The target is the PTS system lactose-specific EIIA component from Clostridium sp. CAG:1024, or possibly one domain of it.

Target sequence: MESTKCMSEEELELVCMEVISNAGEGRAHVYTALDLYLGGEREKAKKELETADGYLQAAHDAQFTKLMAYQLEGGEIKFQLIILHAMDLLMVASAERDMLKHVVMASIKE

Starting minibinder: SDEIEEALRIISENSKELLSFIRIIIQIVKSNSNFSEEDKEEIYELIKSSLKKQIKFNIIVLIIIERSKK

Structure prediction before any mutation:
């Protein structure tokens, strides 16, 4: 199979939207977990973070398989901006998840 | 140019939200005496790491802007 074509512009947009959708959903679950933690529901916050982990992993997997290939070939500026948006959201959501996960797990420990 | 402005708006909003989230985490750490010093240090290191990544992203944005100039 010829490898000279990685991804169409339309496919790139769909991959970015997949990353944004999954990272956004994961982030919503992180914020729900924060509310649960602040309300004293620590085990429910932990379960909510597990749900968030699934979405953030899906966003990460899509990022590696599709956007990595595009970045290696260099792309048009408008697609660099869409990729930046997707990566920014994933980075922010993951950081928020990591911080809250440490808080929740530390609070559950004896 | 409209694309650049939209990208900057989104990054700015996400950055503000992240900082608000960090403020809440810091409040939790400061107000809760049950956290070990090791747990506090790990949380603060996660905060520092996230802020360093944000700086890196800002540099990437600057590079993209410079590329868009003619």
């Amino acid at each position: 199979m010829e490898s000279t074509k990685c991804m169409s512009e339309e496919e790139l947009e769909l991959v970015c939207m997949e990353v944004i959708s999954n990272a956004g959903e994961g982030r919503a679950h992180v914020y729900t977990a924060l509310d649960l933690y602040l309300g004293g529901e620590r085990e429910k916050a932990k379960k909510e973070l597990e749900t968030a982990d699934g979405y953030l992993q899906a966003a990460h997997d899509a990022q590696f398989t599709k956007l990595m290939a595009y970045q290696l070939e260099g792309g048009e500026i408008k697609f660099q901006l869409i990729i930046l948006h997707a990566m920014d959201l994933l980075m922010v959501a993951s950081a928020e998840r990591d911080m809250l996960k440490h808080v929740v797990m530390a609070s559950i420990k004896e | 140019s409209d694309e650049i402005e939209e990208a900057l708006r989104i990054i700015s909003e996400n950055s503000k939200e992240l900082l608000s989230f960090i403020r809440i985490i810091i409040q939790i750490v400061k107000s809760n005496s049950n956290f070990s010093e090791e747990d506090k240090e790990e949380i603060y290191e996660l905060i520092k790491s996230s802020l360093k990544k944000q700086i890196k992203f800002n540099i990437i944005v600057l590079i993209i802007i410079e590329r868009s100039k003619k």

Every structure here is a model, so read each effect on binding as a prediction rather than a measurement.

The first mutant, E3→D, is worth a look because it left predicted binding where it was. E3, at the start of the binder's first helix, only grazed the target's K78 and L81. Aspartate kept the negative charge on a shorter side chain and brushed L81 alone. With so little contact, there was probably little to lose, and the starting design remained the current lead.

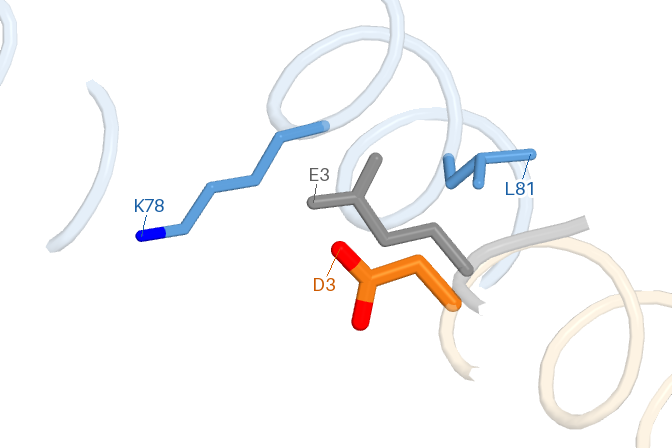
E3→D near the target's K78 and L81, with the old side chain in gray, the new one in orange and target residues in blue. The close-ups each come from a single predicted structure, whose polar contacts are dashed; the description keeps to bonds found in a majority of the models.

Predicted binding with I25→N worsened sharply. I25, further along the first helix, had rested against a hydrophobic patch formed by the target's M99, L100 and V103. With asparagine there, the binder could not be placed reliably on the target. A likely reason is that burying a polar amide among these side chains costs hydrogen bonds to water and offers little in return.

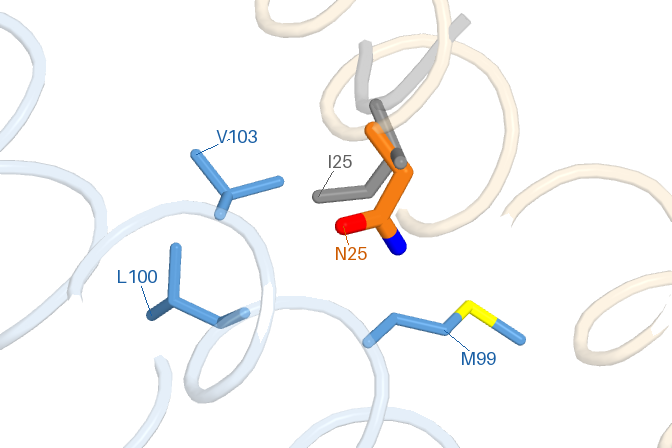
I25→N, overlaid on the earlier design's pose, with the target's M99, L100 and V103.

Taken alone, F35→G was predicted to bind less tightly than the current lead. F35 sat in the loop between the binder's two helices, its ring covering the target's V103, A106 and S107. Glycine gave up that coverage and only skimmed the target's E110. The binder's I28 picked up a contact with V103, but apparently could not make up for the missing ring and what may have been a floppier loop.

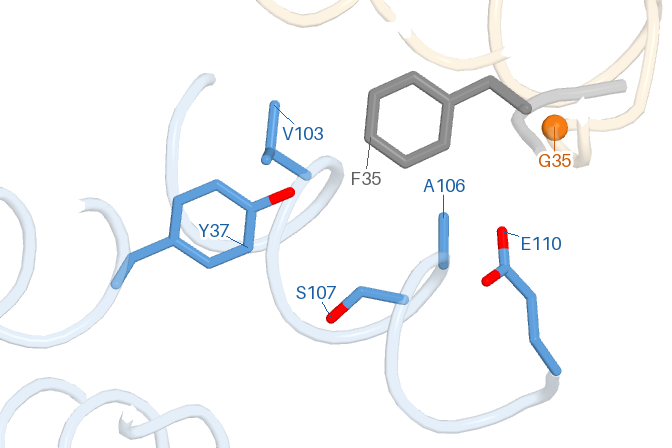
F35→G among the target's Y37, V103, A106, S107 and E110.

In the model, binding after I24→V moved neither up nor down. I24, in the first helix, had leaned on the target's L34. Valine kept that contact and also met L38, while the binder's Q54 formed a hydrogen bond to the target's D88. A slightly smaller branched hydrophobe seemed to do the same job, and the substitution was not kept.

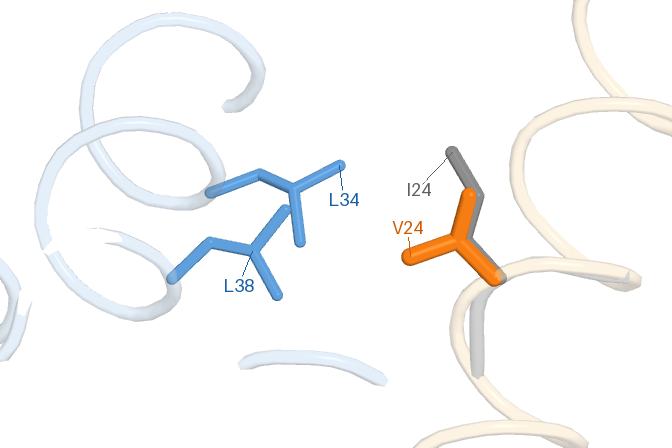
I24→V beside the target's L34 and L38.

Next came I11→V, and its predicted consequence for complex formation was no real difference. Both isoleucine and valine lay against the target's D88 from the first helix. The extra carbon of isoleucine probably added little beside a charged side chain.

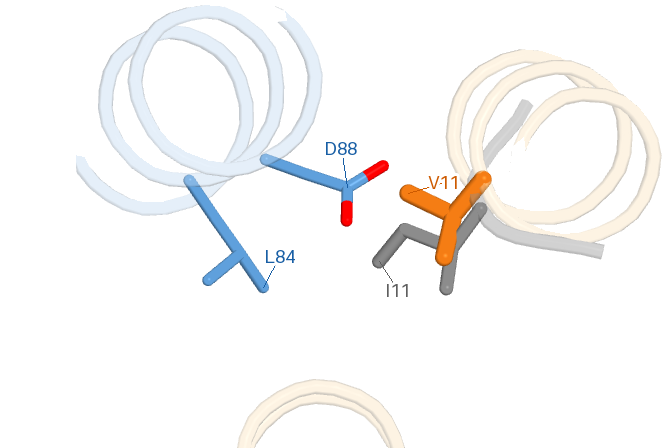
I11→V with the target's L84 and D88.

I4→F merits a look because it did not shift predicted binding. Near the binder's N-terminus, I4 had been only just within reach of the target's L81, and the larger phenylalanine settled against it properly. Elsewhere, the binder's N34 met the target's E110, but its V61 and I64 lost touch with L84 and Q80, respectively. The gains and losses may have cancelled out, and the current lead stood.

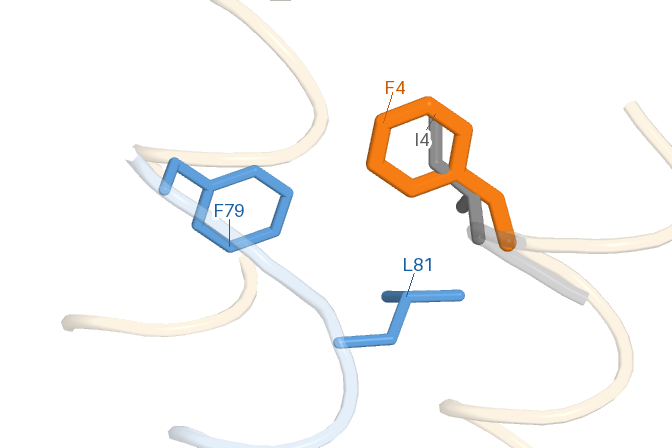
I4→F near the target's F79 and L81.

Modelled binding with F21→L fell steeply. From the middle of the first helix, F21 had nestled among the target's V30, Y31, L34, E96, M99 and L100. Leucine reached only L34 and E96, and the binder's I64 also came away from the target's Q80. Leucine is hydrophobic too, so the result suggests that this pocket depends on the size and flat shape of the ring.

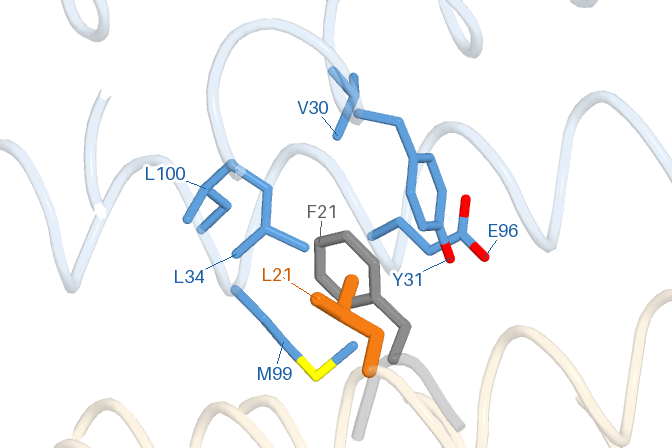
F21→L amid the target's V30, Y31, L34, E96, M99 and L100.

On its own, I4→P was expected to bind more tightly than the current lead. Isoleucine had grazed the target's L81, whereas proline made no consistent contact with the target. The binder's Q54 gained a hydrogen bond to the target's D88, but that bond had also appeared with I24→V without any benefit, so the contacts do not readily explain the result. Proline is often comfortable in the first turn of a helix and may have steadied this end of the binder. This mutant became the current lead.

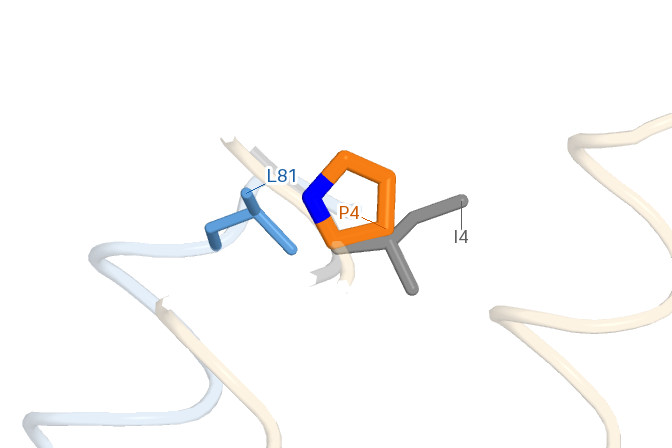
I4→P near the target's L81.

Relative to that new lead, predicted binding after I25→Y moved far downward. Where isoleucine had fitted against the target's M99, L100 and V103, tyrosine left the model without a trustworthy binding arrangement. Its bulky ring, its polar hydroxyl or both could have been a poor match for the patch.

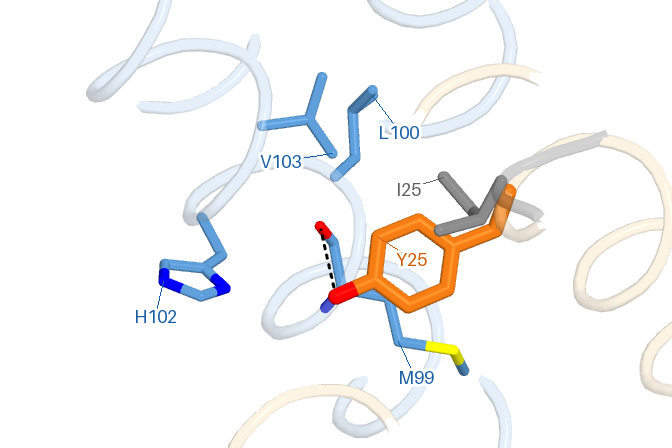
I25→Y with the target's M99, L100, H102 and V103.

Then came I25→F, and its computed consequence was a large loss in binding. Again, isoleucine's fit against the target's M99, L100 and V103 gave way to a complex that could not be modelled with confidence. Phenylalanine has no hydroxyl, so polarity could not be the whole story. Together with the asparagine and tyrosine mutants, this suggested a site that needs a side chain both nonpolar and compact. I25 stayed.

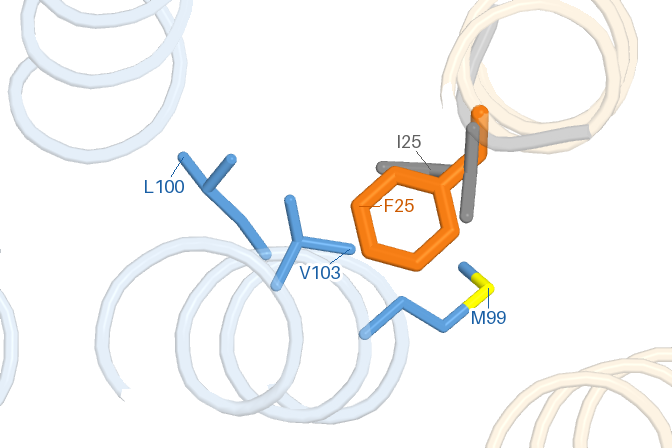
I25→F against the target's M99, L100 and V103.

E17→G deserves attention because it left modelled binding about the same. E17, in the first helix, had formed a salt bridge with the target's R27. Glycine lost it and had only glancing contact with R27, Y31 and E96, while the binder's N14 formed a hydrogen bond to R27. Either that bond compensated or the salt bridge was worth little, as is common for charge pairs exposed to water. The current lead kept its glutamate.

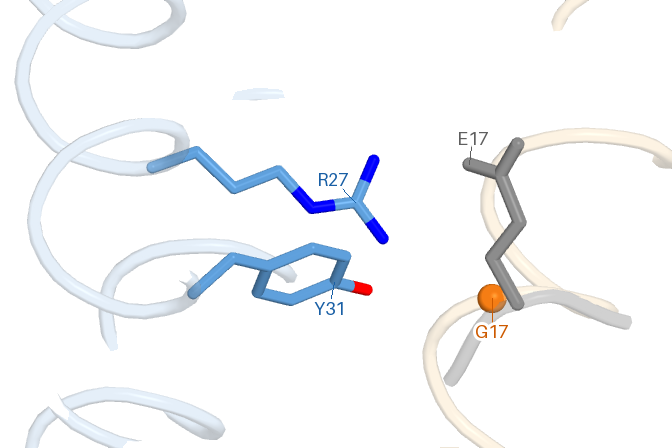
E17→G near the target's R27 and Y31.

Predicted binding with I28→L worsened. Toward the end of the first helix, both isoleucine and leucine lay against the target's Y37 and L38, and the mutant even added a contact between the binder's I64 and the target's Q71. The contacts therefore do not explain the loss. The two side chains are the same size but branch at different carbons, so isoleucine's shape may simply have fitted better.

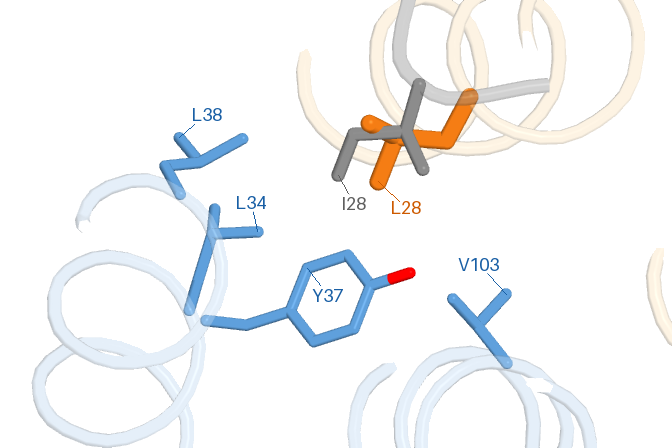
I28→L among the target's L34, Y37, L38 and V103.

By itself, E17→I was predicted to bind about as tightly as the current lead. Like glycine, isoleucine gave up the salt bridge and only brushed the target's R27, Y31 and E96, and the binder's N14 again hydrogen-bonded to R27. With charged, tiny and hydrophobic residues all faring alike, position 17 seemed to ask little of its side chain. E17 was retained.

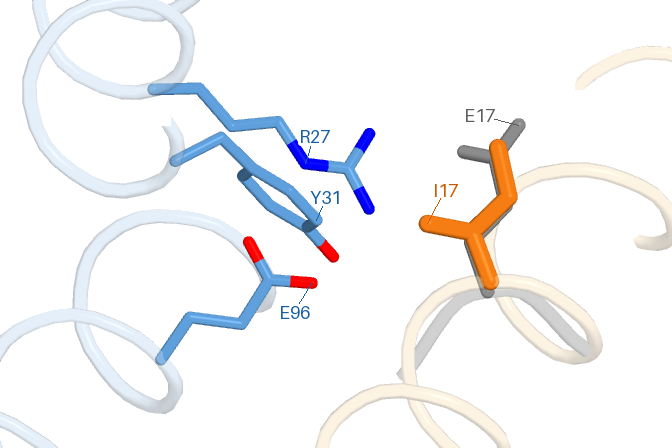
E17→I with the target's R27, Y31 and E96.

According to the model, binding after I10→L moved upward. Leucine lay against the target's H85 from the first helix, just as isoleucine had. In addition, the binder's P4 now met the target's L81, and its N14 hydrogen-bonded to R27. Leucine generally suits a helix better than isoleucine, whose branch crowds the backbone, and it may have helped this stretch sit more snugly on the target. The mutant, carrying both I4→P and I10→L, became the current lead.

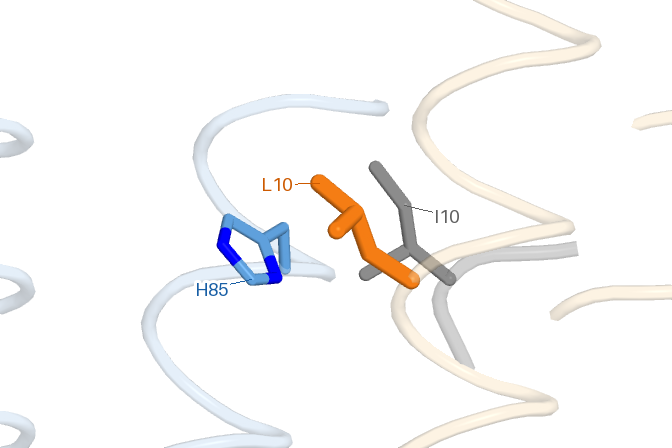
I10→L beside the target's H85.

For F21→M, the predicted consequence was a large loss in binding. Methionine kept the ring's contacts with the target's Y31, L34 and E96, but missed V30, M99 and L100. Around the target's H102, the binder's D39 gained a hydrogen bond while its L46 lost contact. As with leucine, a hydrophobic chain apparently could not fill the space the ring had occupied, and F21 stayed.

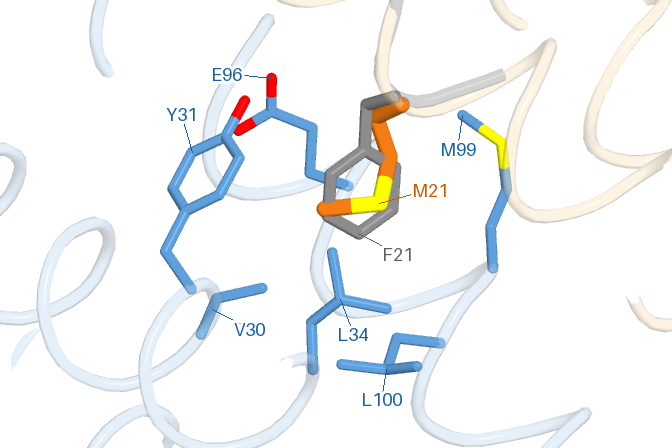
F21→M amid the target's V30, Y31, L34, E96, M99 and L100.

F57→Y is worth examining because predicted binding did not budge. F57, in the binder's second helix, had rested on the target's L84, M87, D88 and M91. Tyrosine still lay against D88 and M91 and made a hydrogen bond to the backbone of L84, but no longer pressed on M87. The new bond may only have repaid the lost packing and the cost of taking a hydroxyl out of water. The current lead was unchanged.

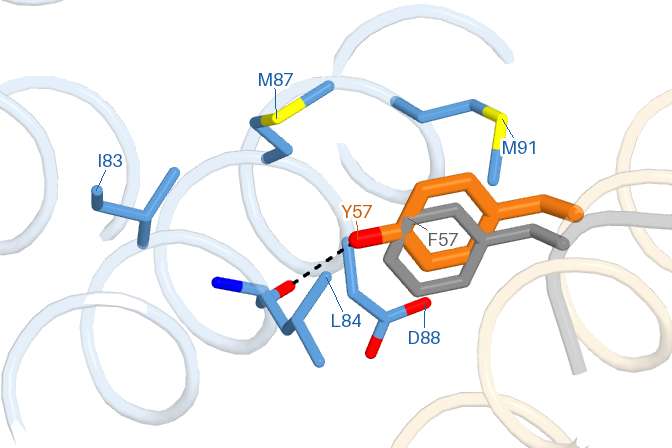
F57→Y with the target's I83, L84, M87, D88 and M91.

Computed binding with I22→M held steady. Either side chain reached from the first helix to the target's M99, although in the mutant the binder's F21 no longer touched that residue. Position 22 appeared able to take a branched or a flexible hydrophobe, and isoleucine was kept.

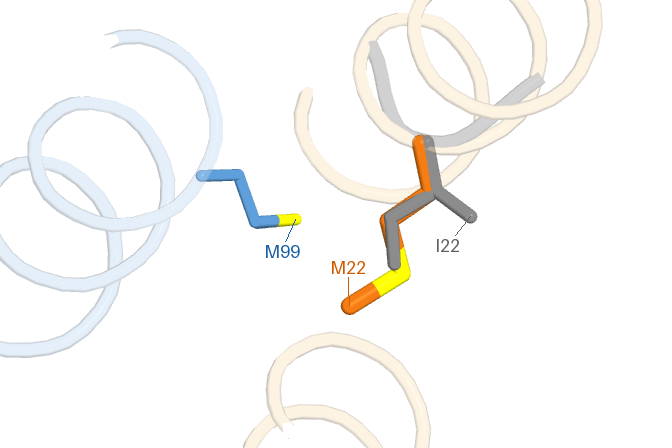
I22→M beside the target's M99.

Taken alone, L10→M was predicted to bind about as well as the current lead. Methionine lay against the target's H85 as leucine had. It also favors helices and has no branch next to the backbone, which fits the idea that these traits gave leucine its edge over isoleucine. With no further gain, L10 stayed.

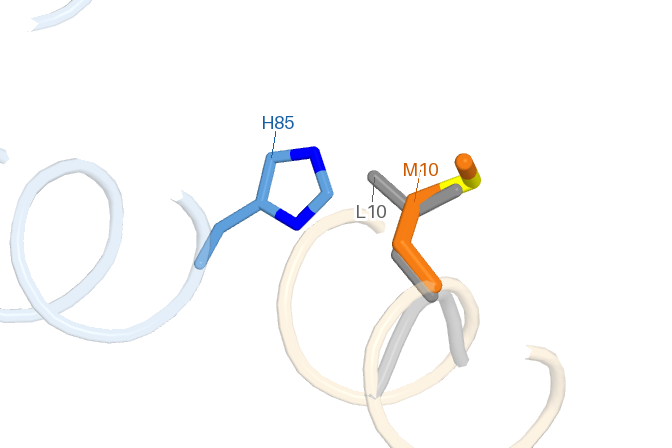
L10→M beside the target's H85.

The best design overall carried I4→P and I10→L. It was predicted to bind far better than the starting design, and its interface was modelled with confidence.

Final sequence: SDEPEEALRLISENSKELLSFIRIIIQIVKSNSNFSEEDKEEIYELIKSSLKKQIKFNIIVLIIIERSKK

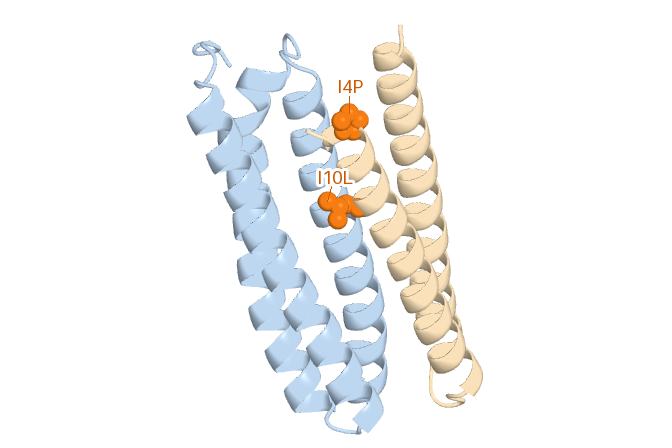
The final complex, with the target in pale blue, the binder in pale orange and the side chains from I4→P and I10→L as orange spheres.

The predictions favor a binder that closely fits the hydrophobic surface around the target's L34, M99, L100 and V103. On the binder, that means phenylalanine at 21 to span the pocket, a compact nonpolar isoleucine at 25, and isoleucine rather than leucine at 28, against the target's Y37 and L38. The loop did better with F35 covering the target's V103, A106 and S107. The changes to avoid are leucine or methionine at 21, a polar or aromatic residue at 25, and glycine at 35.

Near the binder's N-terminus, the models favor proline at 4 and leucine or methionine at 10, perhaps more for their effect on the helix than for direct contact. Position 57 accepted either phenylalanine or tyrosine over the target's D88 and M91. Binder positions 3, 11, 22 and 24 tolerated conservative substitutions, and the salt bridge at 17 was dispensable. Other modelled contacts, including the binder's L18 with the target's V92, I43 with V103, L46 with M99, and the hydrogen bonds from N14 and Q54 to D88, were never probed by substituting those residues, so their importance remains open.